# Editing a minibinder against a TetR family regulator

The binder covered a largely helical surface of a TetR family transcriptional regulator from Eubacteriales, where hydrophobic side chains lay beside polar and acidic ones.

Target sequence: MRISKAPEERKQEILDTAMRLFSTKGYNETTMADIAKEMNVVKGLCYRYFDSKQKLFESAMDEYVKQCSEVFINLIKDRSKPLNKRLDLLGSLMIETEENSEYKSFFHKKGNEEFHERLTIKMCRYLSPYFEEEINRLCELGELNVNNPKILVDFIMYGQVGLLSKTDDNIEEVVKEIRNYIDILLKA

Starting binder, 65 residues: SNVEKLIAAGERRAKRIGTPAAYMQYLQMKVLLRAIADLPKKEFERQAREIAKKFGLDYDEVVNE

Folding the sequences together gives this model.
């Protein structure tokens, strides 16, 4: 049965609106009514697509993961650059995201901080196949000699989460050491 | 410098949009621009134009501000 408007388009509009409000006002400060008001629709329309604010937030987090991961995927897949240059850029991007106060403020807004670790795990899960694919390709070309690219990529991706989630303020040092370990692992 | 002008314009754009994804795109642009900053002037300008366009900026408009 067709709904009177394109359901997928309407669902995406709710997600985009929710992402913007959660990012700017914070999860606890945003209601389903706020989202509907921002869209100039009745609250019942939003509930047609999402059973609760919690389910809407989970979906918004998944959309954020897709959008933010694009920049990392673009860097690792930019085959106009040698791998070591691509890894340099990825390391620089990690430092910039950890040092940028405006970017960090999105995750320290009231109600968002309890999802920060979950968000980084979701990004690792989303990104891992793309990095694995590129490492596999380089192995097939003879440019790398990695016994198990899937395990290596997972080790690096999930290992960095634990290191970066600590309260240590030496983010630049952590990223530098992670890069040193990647270099050793890829040369072995 | 032109790198600094482009970075500042990119930041203003990300602030206007106001989402984490927009800021992530801005940070990617910043990293890319800094990586080419030491290239010869003509090659820098060619690559910087491509980068600016990819991230929604007009190179000439920004550097002539």
């Amino acid at each position: 049965m067709r709904i009177s408007k394109a359901p997928e388009e309407r669902k995406q509009e709710i997600l985009d609106t929710a992402m913007r409000l959660f990012s700017t006002k914070g999860y606890n400060e945003t209601t389903m009514a706020d989202i509907a008001k921002e869209m100039n629709v009745v609250k019942g329309l939003c509930y047609r697509y999402f059973d609760s604010k919690q389910k809407l937030f989970e979906s918004a987090m998944d959309e954020y993961v897709k959008q933010c991961s694009e920049v990392f995927i673009n860097l690792i897949k930019d085959r106009s650059k040698p791998l070591n240059k691509r890894l340099d850029l990825l390391g620089s991007l990690m430092i910039e995201t950890e040092e940028n106060s405006e970017y960090k403020s999105f995750f320290h807004k009231k109600g968002n901080e309890e999802f920060h670790e979950r968000l980084t795990i979701k990004m690792c899960r989303y990104l891992s196949p793309y990095f694995e694919e590129e490492i596999n390709r380089l192995c097939e070309l003879g440019e790398l000699n990695v016994n198990n690219p899937k395990i290596l990529v997972d080790f690096i991706m999930y290992g960095q989460v634990g290191l970066l989630s600590k309260t240590d303020d030496n983010i630049e040092e952590v990223v530098k050491e992670i890069r040193n370990y990647i270099d050793i692992l890829l040369k072995a | 410098s032109n790198v600094e002008k482009l970075i500042a314009a990119g930041e203003r754009r990300a602030k206007r949009i106001g989402t984490p994804a927009a800021y992530m795109q801005y940070l990617q642009m910043k990293v890319l621009l800094r990586a080419i900053a030491d290239l010869p002037k003509k090659e820098f300008e060619r690559q910087a134009r491509e980068i600016a366009k990819k991230f929604g900026l007009d190179y000439d408009e920004v550097v002539n501000e």

All structures and binding effects described here were computed, not observed in experiments.

The binder's second helix formed the interface. Its Met24 sat among target Cys68, Val71, Phe72 and Leu93, while its Lys30 and Arg34 formed salt bridges with target Glu96. Each mutant was made from, and compared with, the best design so far, called the working design.

## T19Y/L32I

Binder Thr19, in the loop before helix 2, grazed target Phe106, and Leu32, within the helix, rested against target Leu89. The model said T19Y/L32I weakened the interface, and the pair was dropped. Neither new residue held a steady contact, and binder Tyr23, Met24 and Leu27 each lost a partner. Isoleucine branches closer to the backbone than leucine and may have fallen short of Leu89, though either edit could have been responsible.

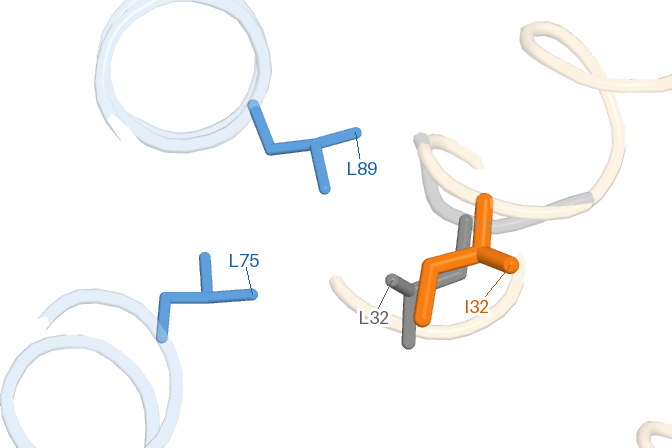
L32I beside target Leu75 and Leu89, with the old side chain gray, the new one orange and target residues blue. These views use one predicted model apiece and draw its polar contacts as dashes; the text follows the consensus of the predictions, so the two can differ.

## L32F

Binder Leu32, which touched Leu89, next became phenylalanine. It seemed that L32F left predicted affinity about where it was. The ring kept Leu89 and also reached target Leu75, so there was apparently room for it, but extra contact brought no clear benefit. Leu32 stayed.

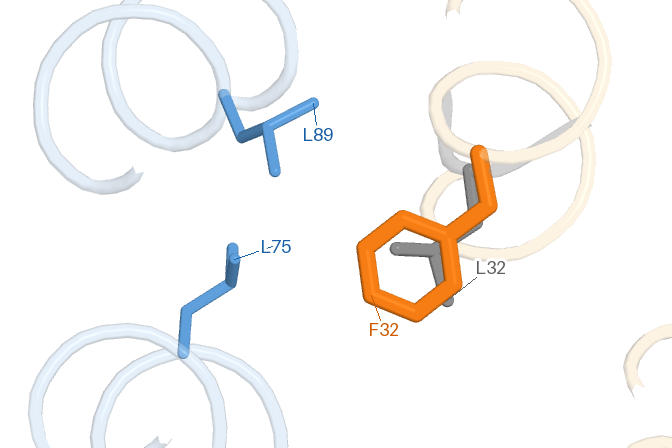
L32F with target Leu75 and Leu89.

## K30R/R34K

These edits exchanged the two basic helix 2 residues that paired with target Glu96. K30R/R34K was expected to raise affinity, and this mutant became the working design. Arg30 kept the salt bridge, whereas Lys34 had no steady partner in this model, and binder Val31 lost touch with Leu89. The charges may have been better placed around Glu96, but the contacts did not explain the gain, and neither edit could be credited alone.

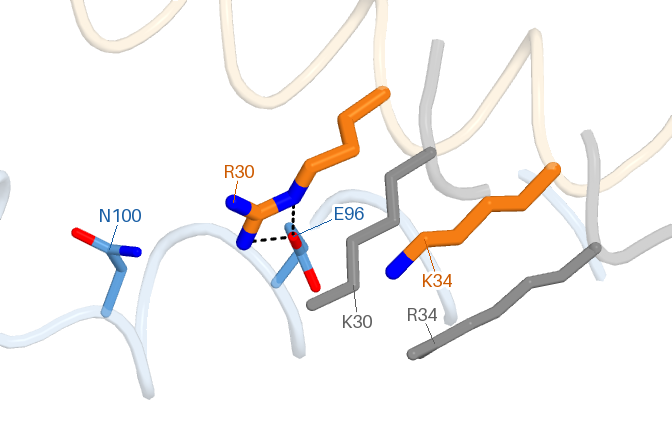
K30R/R34K with target Glu96 and Asn100.

## T19F/A21M

In the working design, binder Thr19 lay against target Asp16, and Ala21, early in helix 2, against Tyr64. With T19F/A21M, predicted binding got much worse, and both edits were discarded. Phe19 met target Met19 and Tyr64, and Met21 reached Tyr64, Cys68 and Leu119. However, binder Pro20 lost Tyr64 and Met24 lost Phe72, suggesting that the added bulk disturbed the seating of the helix.

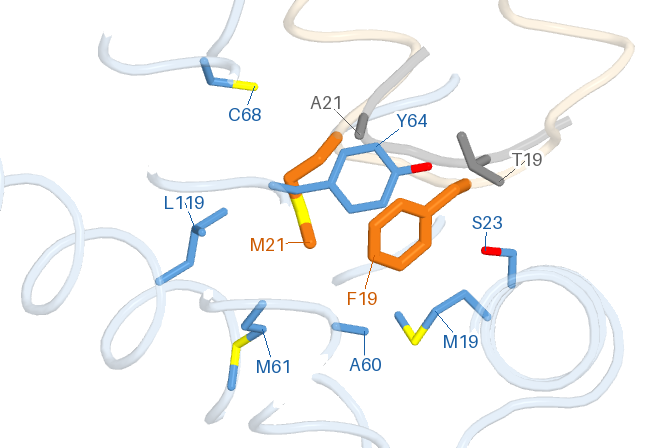
T19F/A21M with target residues including Met19, Tyr64, Cys68 and Leu119.

## E11R/R30H

Binder Glu11, in helix 1, sat near the like charge of target Glu102, while Arg30 paired with Glu96. The model said E11R/R30H greatly weakened the interface, so it was set aside. Arg11 found no steady partner, and His30 only brushed Glu96. Histidine is shorter than arginine and mostly uncharged at neutral pH, making the lost salt bridge a likely cause, although E11R may have contributed.

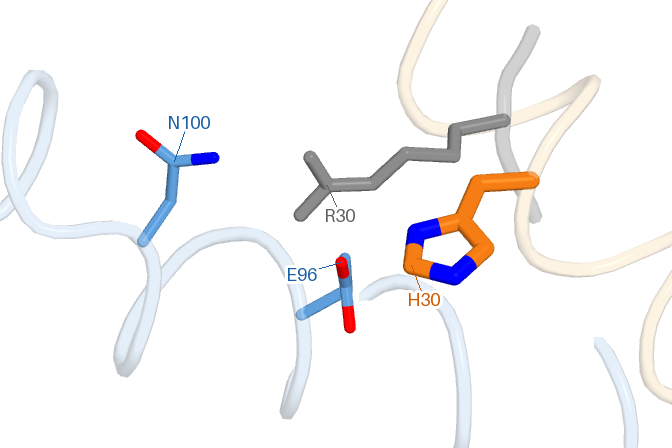
R30H with target Glu96 and Asn100.

## P20Y/Q28M

Binder Pro20, at the start of helix 2, touched target Met19, Tyr64 and Phe106. In mid-helix, Gln28 touched Val71 and Leu93 and hydrogen-bonded to the backbone of Cys68. P20Y/Q28M appeared to leave computed affinity roughly unchanged and was not kept. Tyr20 lay against Tyr64 and formed hydrogen bonds with Gln67 and Tyr103, while Met28 touched Leu75 and Leu93. The new interactions may simply have offset those surrendered.

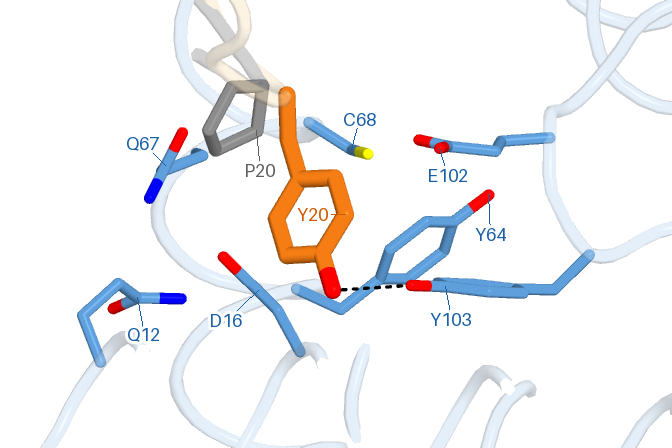
P20Y, with the old binder laid onto the new pose, near target Tyr64, Gln67 and Tyr103.

## Q28Y

Binder Gln28, a polar residue between target Val71 and Leu93 and bonded to the Cys68 backbone, was now replaced alone. Q28Y was expected to raise affinity and joined the working design. Tyr28 gave up the hydrogen bond and lay across Val71 and Leu75. The pose shifted, bringing binder Tyr23 against Ser101, Gln25 against Val71 and Arg30 against Glu96. A broad, rigid ring probably suited this hydrophobic patch. Merely reaching Leu75 seemed insufficient, since Met28 and Phe32 had also done so.

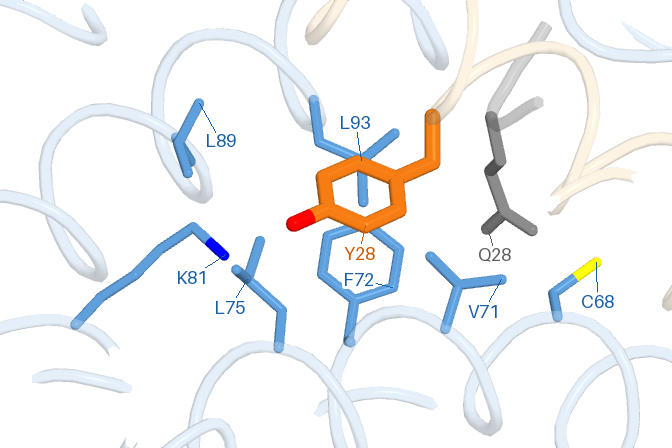
Q28Y with target residues including Cys68, Val71, Leu75 and Leu93.

## K42E

Binder Lys42, in helix 3, had no steady contact with the target. When it came to K42E, predicted binding stayed about level, and lysine was retained. Glu42 also made no contact, which probably explained the indifference, although binder Tyr23 lost a hydrogen bond to the Asn100 backbone and Gln25 lost Val71.

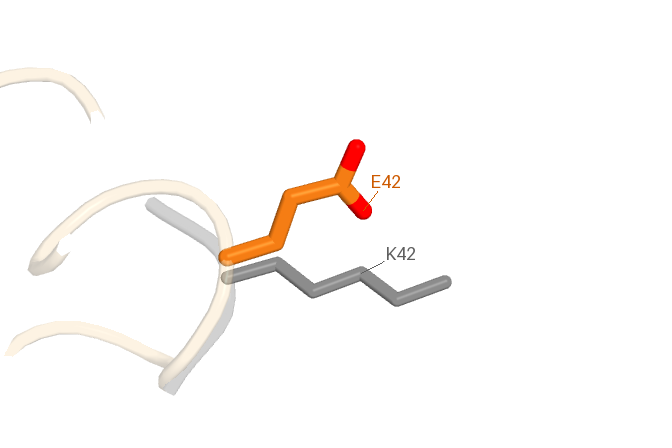
K42E, with no target residue close enough to draw.

## A8K/R30K

Binder Ala8, in helix 1, had no lasting target partner, while Arg30 leaned on Glu96 and formed a salt bridge with it. The model said A8K/R30K left the interface about as strong, and the working design stood. Lys8 made no steady contact, and Lys30 preserved both interactions with Glu96. The pose shifted, trading contacts with target Gln67 and Asn100 for others with Phe106 and Leu93. Either long, basic side chain seemed adequate at position 30.

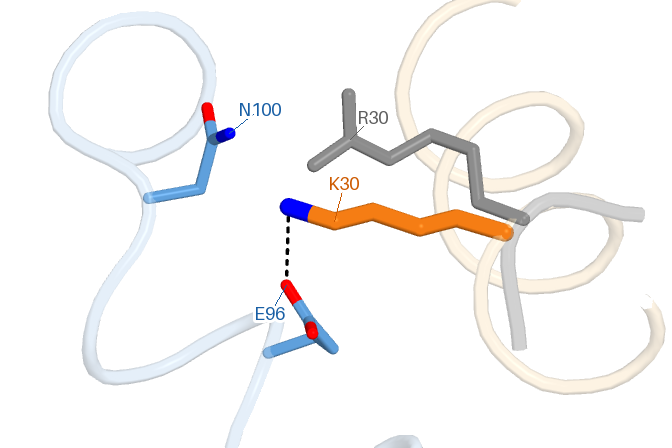
R30K with target Glu96 and Asn100.

## K54Q

Binder Lys54, in helix 3, did not engage the target. K54Q seemed to leave modelled affinity where it was, and was not adopted. Gln54 was equally uninvolved, so the lost charge presumably mattered little.

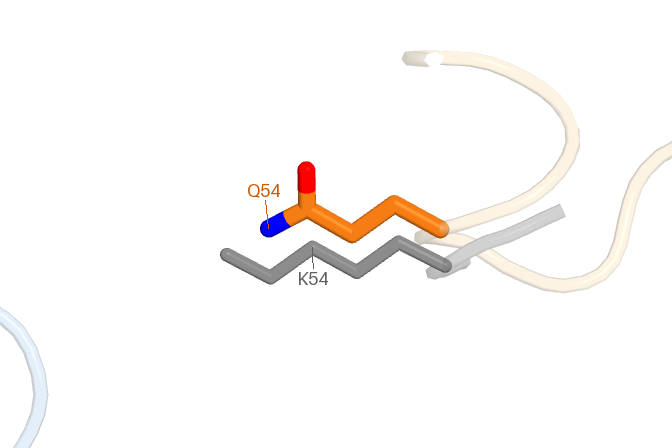
K54Q, with no target residue near enough to show.

## K53E

The neighboring binder residue, Lys53, also lacked a steady target partner. K53E was expected to leave affinity essentially intact, and was not carried forward. Glu53 made no contact either, consistent with a position outside the interface.

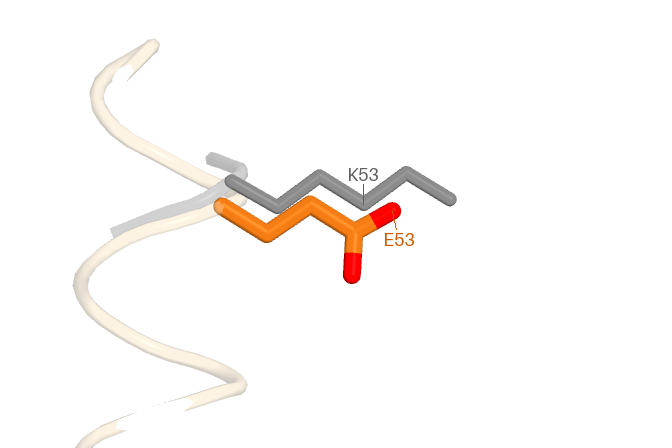
K53E, with no target residue within drawing range.

## R30E

This edit reversed the charge of binder Arg30, the partner of target Glu96. With R30E, predicted binding got worse, so arginine stayed. Glu30 put a negative charge beside Glu96, and binder Tyr23, Gln25 and Leu27 each lost a contact. As a lone edit, it gave the clearest evidence that this position favored a positive charge, probably because attraction had become repulsion.

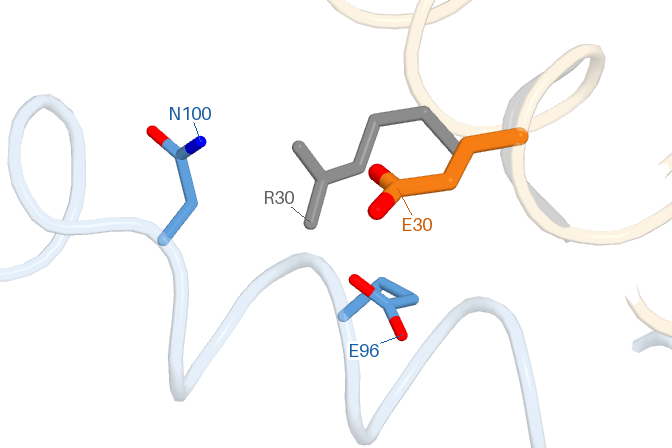
R30E with target Glu96 and Asn100.

## R30K/K41E

Binder Arg30 was paired with Glu96, whereas Lys41, in helix 3, had no steady target contact. The model said R30K/K41E left interface strength largely unchanged, and neither edit was kept. Lys30 again held the salt bridge while the pose shifted, and Glu41 stayed out of contact. Preserving the charge at position 30 again appeared sufficient.

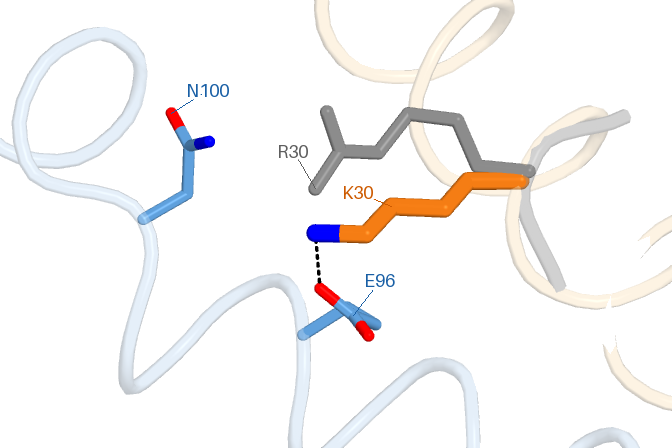
R30K beside target Glu96 and Asn100.

## P20H/A21L

Binder Pro20 rested on target Tyr64 and Gln67, and Ala21 touched Gln67 and shared a backbone hydrogen bond with it. P20H/A21L seemed to leave predicted affinity much as it was, and was passed over. His20 kept both partners, added Tyr103, and hydrogen-bonded to Gln67 and Glu102. Leu21 kept the backbone bond and reached Glu70. This end of the helix could apparently accommodate some larger residues without benefiting from them.

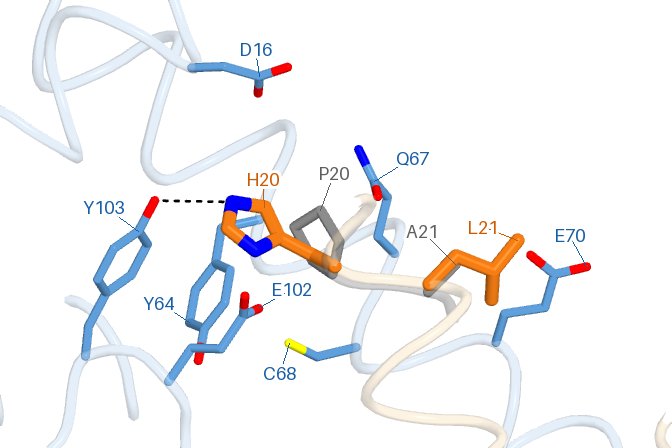
P20H/A21L with target residues including Tyr64, Gln67, Glu70, Glu102 and Tyr103.

## Q25R/V31I

In helix 2, binder Gln25 touched target Val71, and Val31 nestled against Ser92, Leu93 and Glu96. Q25R/V31I was expected to lower affinity sharply and was rejected. Arg25 only skimmed Val71, while Ile31 kept valine's partners. Binder Pro20 traded Gln67 for Phe106 and Phe107, and the backbone hydrogen bonds involving Gln67 and Asn100 disappeared. A charge beside hydrophobic Val71, or extra bulk at position 31, may have unsettled the helix, but the two effects could not be separated.

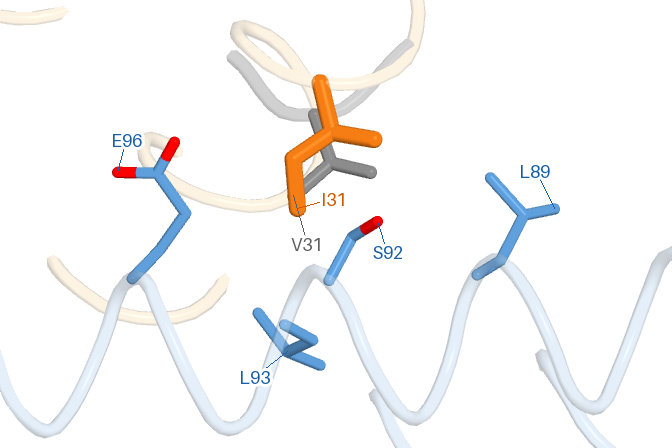
V31I with target Leu89, Ser92, Leu93 and Glu96.

## The final design

The best design overall carried Q28Y/K30R/R34K and was predicted to bind far better than the starting binder. Its interface was modelled with confidence, with both Arg30 and Lys34 forming salt bridges to target Glu96.

Final sequence: SNVEKLIAAGERRAKRIGTPAAYMQYLYMRVLLKAIADLPKKEFERQAREIAKKFGLDYDEVVNE

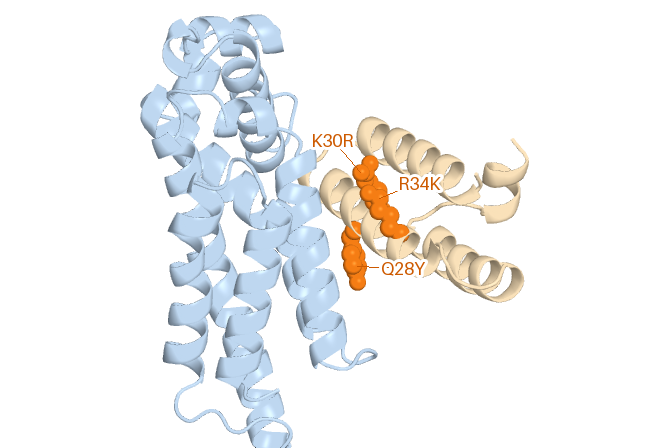
The final complex, with the target pale blue, the binder pale orange and the changed side chains as orange spheres.

## What this target wanted from a binder

The predictions favored an interface carried by helix 2, with an aromatic tyrosine at binder position 28 over target Val71 and Leu75, and a long, positive side chain at position 30 facing Glu96, supported by lysine at 34. The remaining hydrophobic contacts came chiefly from Met24 against Cys68, Val71 and Phe72, Val31 against Leu93, and leucine or phenylalanine at 32 against Leu89. Binder Ala21 and Tyr23 added hydrogen bonds with Gln67 and Asn100, although these could be lost with little predicted cost.

The predictions disfavored an acid at position 30, along with the pairs E11R/R30H, Q25R/V31I, T19Y/L32I and T19F/A21M. The last two both put an aromatic ring at position 19, a reason for caution there. Charge edits in helix 3 made little predicted difference, and additional contacts alone were a poor guide to a better design.